Fitting a minibinder to an EcoRII-like domain

How does a small protein grip a surface that is part oil and part charge? The site here, on a type II restriction endonuclease EcoRII C-terminal domain-containing protein from a Candidatus Moranbacteria bacterium, sets leucines, valine and aromatic rings beside arginines and acids. A 63-residue minibinder has to negotiate both. All the structures and outcomes below are computed, not measured.

The target: MLPSLSQSRKARAGSAFEIVLRTLFKRLDYPFDEQQVINGQPDFLMPSRNHYDGNPMDCIIFTVKRTLRERWRQIVTEGTRGLGFYLATIDESISTKQLGEMRDNRIHLVIPASIKNRIETYTTALNVITYEEFFRHHLDPAVTRWRANGII

The starting binder: MRSEAFREAERLLYKRAIALVRKGQDEEGLALLEAIQALFEEDNPRVRRAVVEVRRRIAGRLQ

Here is the predicted structure of the unmutated complex.
């Protein structure tokens, strides 16, 4: 049945995306633990699960969603937790209204530069950032603070 | 430093994808190659060529 084959390809793409991000975070020496969430996609909890359990408002939550269509309300609700909630995706069909709702709920969308640069609504949205912007402007300052406070 | 770590991560991921293809797991290998292309901003000719080759191999099986 063709729907099950299509779902397998989408599942493989999601797993590959997670593998690449995990490898990248490790090679860049960023601190994190992984937590399985209800939808089957892991959260990267930064700097650690232990710190998140005691101090969630001082943690970065980085999650991977291949597409957002049916999970929109769940994503918006989750954005109220932690220092910052970052959603990595390659979805090119997120509307200006949806981006505004994410911004209102303190959610940043992390998108490859090539995708952001060719989609005008992503380029102008204040909460749509590239991976370089995420590392330099969001994660590196947090790492500096965590080190200064003895958390890592 | 960051650029060197990025290149090392890319090499590791490429090798992993090629290992999957060599085991006959073409779809898994392709998904990983495509994820590398999507997330690493600098073009990598080895990854690009591998994507084309594995796509062609899969298409040949599905005809």
């Amino acid at each position: 049945m063709l729907p099950s084959l299509s779902q397998s390809r989408k599942a493989r793409a999601g797993s590959a995306f997670e593998i690449v991000l995990r490898t990248l975070f490790k090679r860049l020496d960023y601190p994190f633990d992984e937590q399985q969430v209800i939808n089957g996609q892991p959260d990267f909890l930064m700097p650690s699960r232990n710190h998140y359990d005691g101090n969630p408002m001082d943690c970065i939550i980085f999650t991977v969603k291949r597409t957002l269509r049916e999970r929109w309300r769940q994503i918006v609700t989750e954005g109220t937790r932690g220092l910052g909630f970052y959603l990595a995706t390659i979805d090119e069909s997120i509307s200006t209204k949806q981006l505004g709702e994410m911004r209102d709920n303190r959610i940043h969308l992390v998108i490859p530069a090539s995708i952001k640069n060719r989609i005008e609504t992503y380029t102008t949205a204040l909460n749509v950032i590239t991976y370089e912007e995420f590392f330099r402007h969001h994660l590196d300052p947090a790492v500096t603070r965590w080190r200064a406070n003895g958390i890592i | 430093m960051r650029s060197e770590a990025f290149r090392e991560a890319e090499r590791l991921l490429y090798k992993r994808a090629i290992a999957l293809v060599r085991k006959g797991q073409d779809e898994e290998g392709l998904a990983l190659l495509e994820a590398i292309q999507a997330l690493f901003e600098e073009d990598n000719p080895r990854v690009r060529r591998a994507v084309v080759e594995v796509r062609r191999r899969i298409a040949g099986r599905l005809q």

Each mutant is built on, and compared with, the best binder so far, called the working design.

We begin with Leu39→Met, in the binder's second helix, where leucine rests against the target's Phe17, Val20, Leu21 and Tyr131. The predicted binding call: improved, so this becomes the working design. Methionine keeps all but Phe17, while the binder's Glu8 loses a salt bridge to the target's Arg27. A flexible chain may suit this oily patch, but the contacts don't explain the gain.

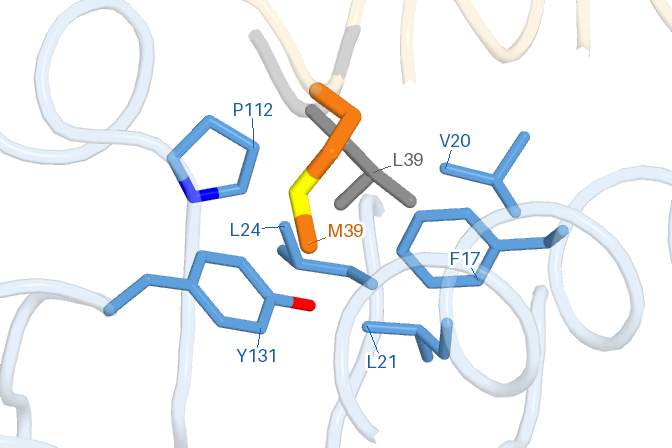
Leu39→Met, with the old side chain gray, the new one orange, and target residues including Phe17, Val20 and Tyr131 blue. In every panel, a dashed line is a polar contact in that particular model; some don't hold up in repeat predictions, and the text doesn't count them.

Ala5→Trp replaces a first-helix alanine that lies against the target's Arg27 and Leu28. Honestly, this mutant looks like a big step backward in the prediction. Tryptophan touches only Leu28, the binder shifts, and its Arg2 loses links to the target's Tyr30 and Asp140. The rigid double ring probably lacks room.

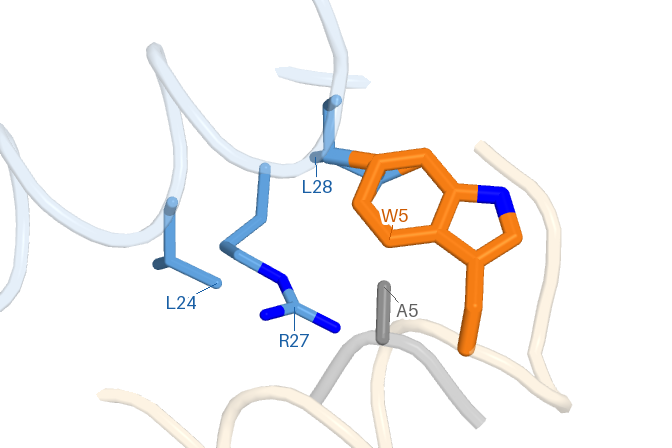
Ala5→Trp beside the target's Leu24, Arg27 and Leu28.

Next door, Phe6→Glu removes a ring nestled among the target's Leu24, Leu28 and Phe135. In terms of predicted binding, it is a step backward. Glutamate retains only Leu28, and the binder's Arg2 again loses its polar partners despite small gains elsewhere. Burying a charge among hydrocarbons costs it water, a likely penalty here.

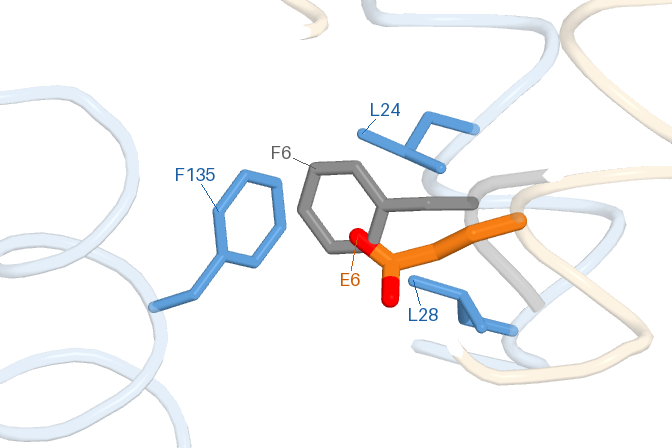
Phe6→Glu with the target's Leu24, Leu28 and Phe135.

Three replacements come together: Glu8→Asp, Glu28→Asp and Ala38→Leu. The glutamates lean on the target's Arg27 and Arg12 respectively, and the alanine grazes its Ile90 and Pro112. The computed outcome is an improvement, and all three carry forward. Asp8 has no steady partner, Asp28 forms a salt bridge with Arg12, and Leu38 fits against Ile90, Pro112 and Ile115. Charge pairing and fuller packing could both help, but the credit can't be divided.

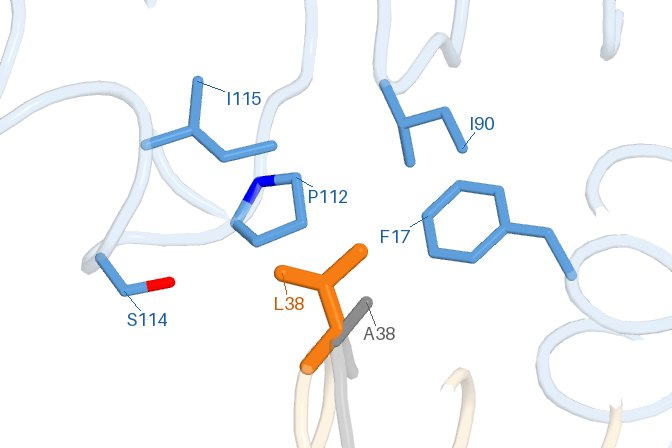
Ala38→Leu among the target's Ile90, Pro112 and Ile115.

Arg2→Phe alters the binder's tip, where arginine touches the target's Leu28 and pairs with its Asp140. Predicted binding is weakened relative to the working design. Phenylalanine finds no lasting contact, and the binder's Leu32 slips off the target's Ala16. An uncharged ring cannot replace the salt bridge, which probably helps secure this end.

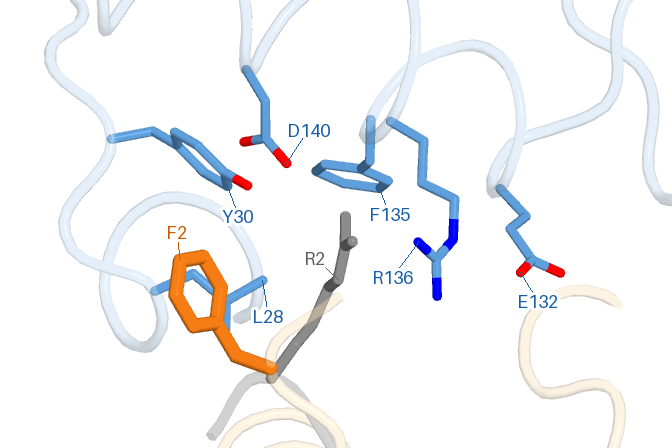
Arg2→Phe near the target's Leu28, Tyr30 and Asp140.

Another mutant combines Glu27→Arg, Asp28→Glu and Met39→Leu. Both acids meet the target's Arg12, Asp28 through a salt bridge, while methionine covers the oily patch, now including Phe17 and Leu24. Frankly, the modelled result looks like a large setback. The binder's new Arg27 sits near the target's Arg9 and Arg12, Glu28 touches Arg12 without the bridge, and Leu39 misses Leu24. Repulsion between positive charges is a plausible culprit, though it isn't tested alone.

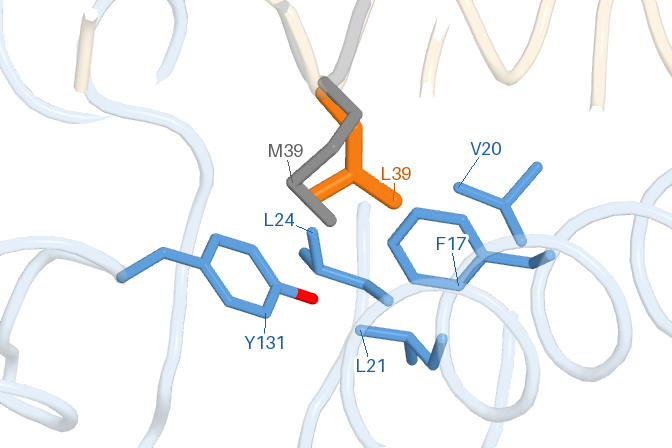
Met39→Leu against the target's Phe17, Val20, Leu21, Leu24 and Tyr131.

Phe40→Asn changes a binder loop residue that only brushes the target's Val20. For predicted binding, this is a long step backward. Asparagine makes no stable contact, the binder's Leu13 and Arg16 lose the target's Ile19, and its Leu32 loses Ala16. Such scattered losses suggest that the ring supports the binder's own shape.

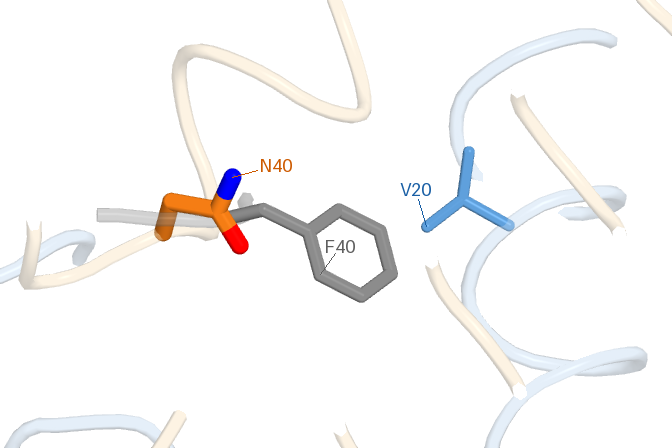
Phe40→Asn beside the target's Val20.

The neighboring replacement is Glu41→Gln, at a loop residue just within reach of the target's Ala113. The expected outcome for binding is essentially no change, and the working design keeps glutamate. Glutamine skims Ala113 and Ser114. With so little contact, the charge seems to matter little.

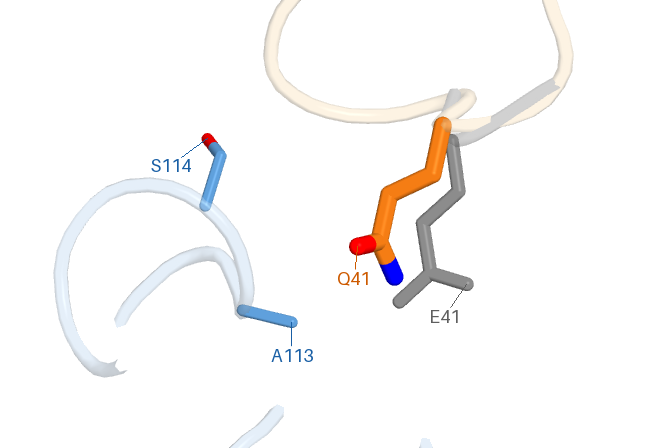
Glu41→Gln near the target's Ala113 and Ser114.

Phe40→Leu revisits the binder's ring and its light touch on the target's Val20. The computed binding call: weakened. Leucine reaches the target's Leu24, but the binder's Met39 loses that same contact. The decline is milder than with asparagine, so an oily chain may do part of the ring's supporting job.

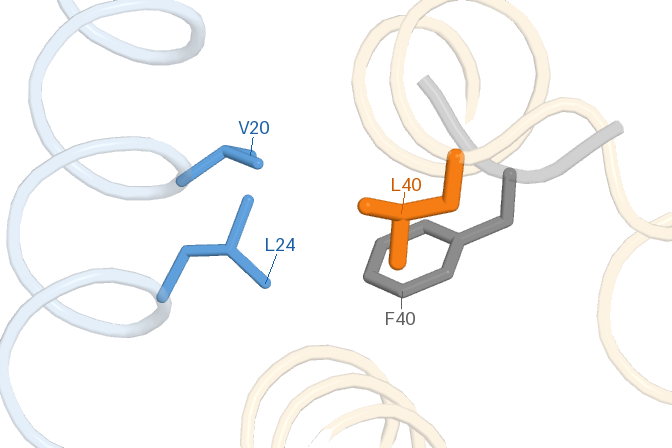
Phe40→Leu with the target's Val20 and Leu24.

Leu38→Glu puts an acid where the binder's leucine fits against the target's Ile90, Pro112 and Ile115. Honestly, this mutant looks far worse in the model. Glutamate only grazes Pro112 and Ile115. These nonpolar neighbors offer a carboxylate no compensation for lost water, which likely explains the drop.

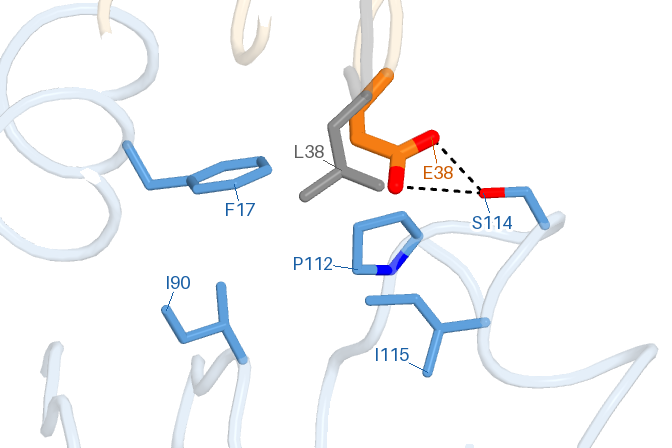
Leu38→Glu among the target's Ile90, Pro112 and Ile115.

Ala5→Tyr, Phe6→Val and Phe40→Trp arrive as a set. Beforehand, Ala5 touches the target's Leu28, Phe6 its Leu24 and Leu28, and Phe40 just reaches its Val20. In predicted binding, the set falls far behind the working design. Tyrosine skims Arg27 and Leu28, valine keeps only Leu28, and tryptophan lies against Val20 and Leu24. Crowding at position 5 and thinner packing at 6 would fit the earlier mutants, but no one replacement can be blamed.

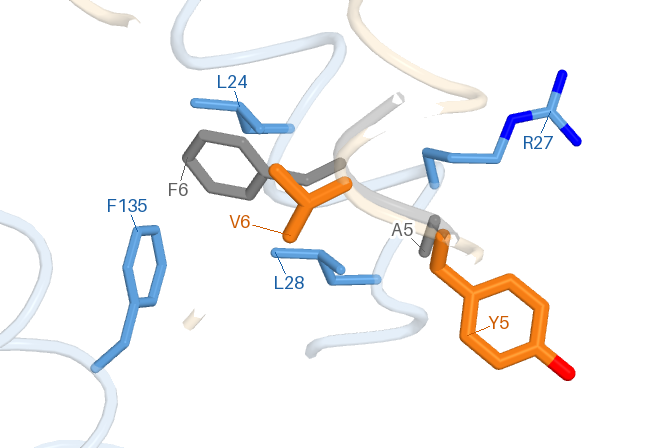
Phe6→Val and Ala5→Tyr facing the target's Leu24, Arg27, Leu28 and Phe135.

The binder's first helix is then changed by Leu13→Tyr, where leucine sits against the target's Ile19, Val20 and Thr23. The predicted outcome is a steep decline. The model cannot place this mutant reliably, so there are no new contacts to trust. Perhaps a long, polar-tipped ring won't fit a space that suits leucine.

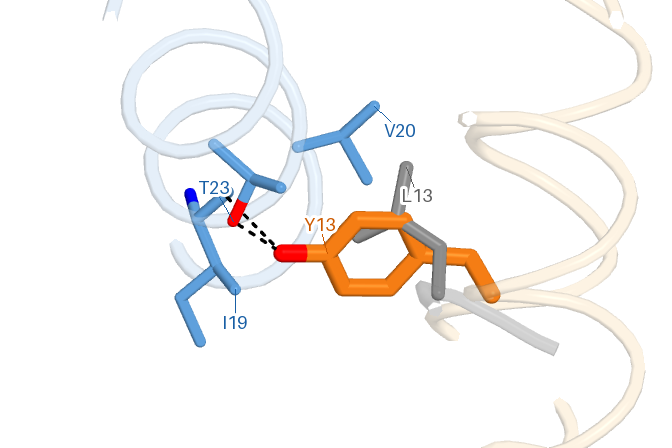
Leu13→Tyr by the target's Ile19, Val20 and Thr23.

Ala35→Met lengthens a second-helix side chain that touches only the target's Ala16. Computed binding is improved, and methionine joins the working design. It keeps Ala16 and adds Phe17 and Val20. The binder's Leu38 also gains a backbone hydrogen bond to the target's Ser114, though Met39 lets go of Leu24. The longer chain apparently covers oily surface that alanine leaves bare.

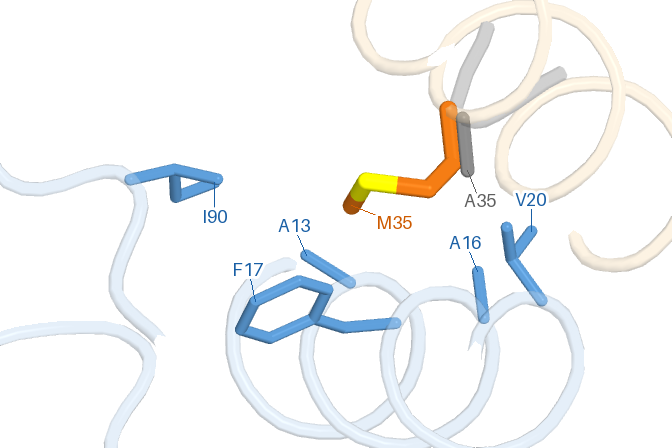
Ala35→Met against the target's Ala16, Phe17 and Val20.

Met39→Asn replaces a binder side chain now touching the target's Phe17, Val20, Leu21, Pro112 and Tyr131. Plainly put, the prediction looks like a major step backward. Asparagine keeps Phe17 and Val20 and hydrogen-bonds to Tyr131, but the binder's Leu38 loses Pro112, Ser114 and Ile115. A hydrogen bond seems poor payment for the packing that a longer, nonpolar chain provides.

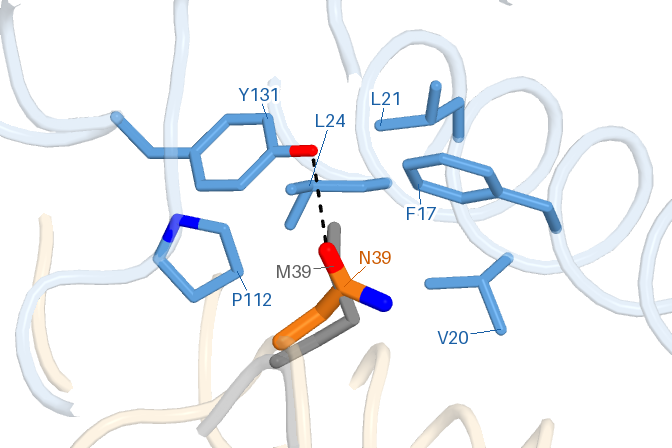
Met39→Asn with the target's Phe17, Val20, Leu21 and Tyr131.

Leu12→Glu changes a first-helix residue lying along the target's Arg27. In terms of predicted binding, it is neither a gain nor a loss, so leucine stays. Glutamate touches the target's Thr23 and forms a salt bridge with Arg27. The new attraction may roughly offset the cost of taking an acid out of water.

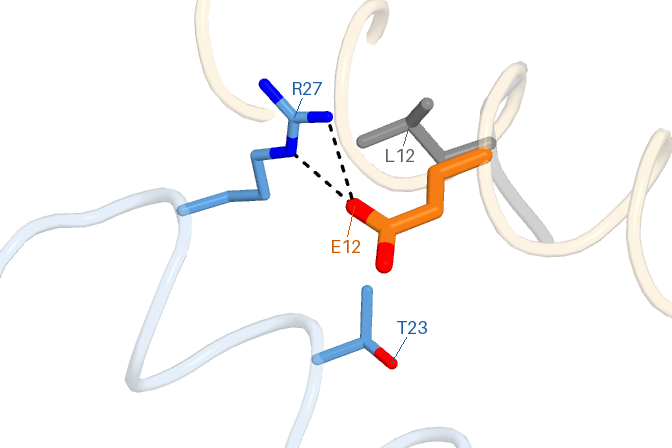
Leu12→Glu beside the target's Thr23 and Arg27.

The binder's Ala5, now only brushing the target's Arg27 and Leu28, undergoes Ala5→Gln. The modelled outcome for binding is about the same, and alanine is kept. Glutamine rests on Leu28 and hydrogen-bonds to the target's Asp29 and the backbone of Arg27. A slender chain seems to fit where tryptophan doesn't, while its bonds may merely replace ones to water.

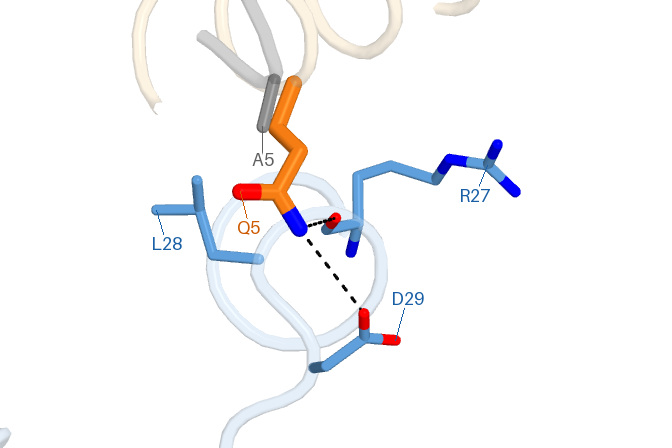
Ala5→Gln near the target's Arg27, Leu28 and Asp29.

The best design overall carries Glu8→Asp, Glu28→Asp, Ala35→Met, Ala38→Leu and Leu39→Met. It is predicted to bind far better than the start, with a confidently modelled interface in which Asp8 does form a salt bridge to the target's Arg27.

Its sequence: MRSEAFRDAERLLYKRAIALVRKGQDEDGLALLEMIQLMFEEDNPRVRRAVVEVRRRIAGRLQ

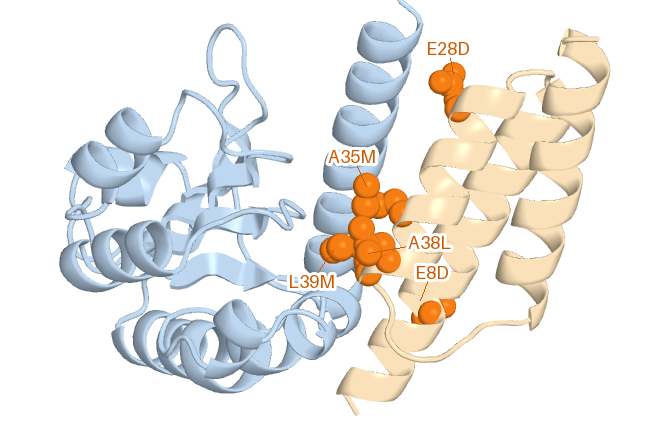
The whole final complex, with the target pale blue, the binder pale orange, and side chains that differ from the start as orange spheres.

For this target, the predictions favor a nonpolar core with matched charges around it. On the binder's second helix, that means methionines at 35 and 39 over the target's Phe17 and Val20, and leucine at 38 against its Ile90, Pro112 and Ile115. On the first helix, it means phenylalanine at 6 among the target's Leu24, Leu28 and Phe135, and leucine at 13 against its Ile19, Val20 and Thr23. In the loop, phenylalanine is preferred at 40 despite its modest contact.

At the edges, the predictions favor the binder's Arg2 opposite the target's Asp140 and, less certainly, acids at 27 and 28 facing its Arg12. Binder positions 5, 12 and 41 tolerate the polar replacements tried, without a computed gain. The things to avoid are acids or short polar side chains in the oily core, bulky rings at 5 or 13, and probably positive charge near the target's Arg9 and Arg12.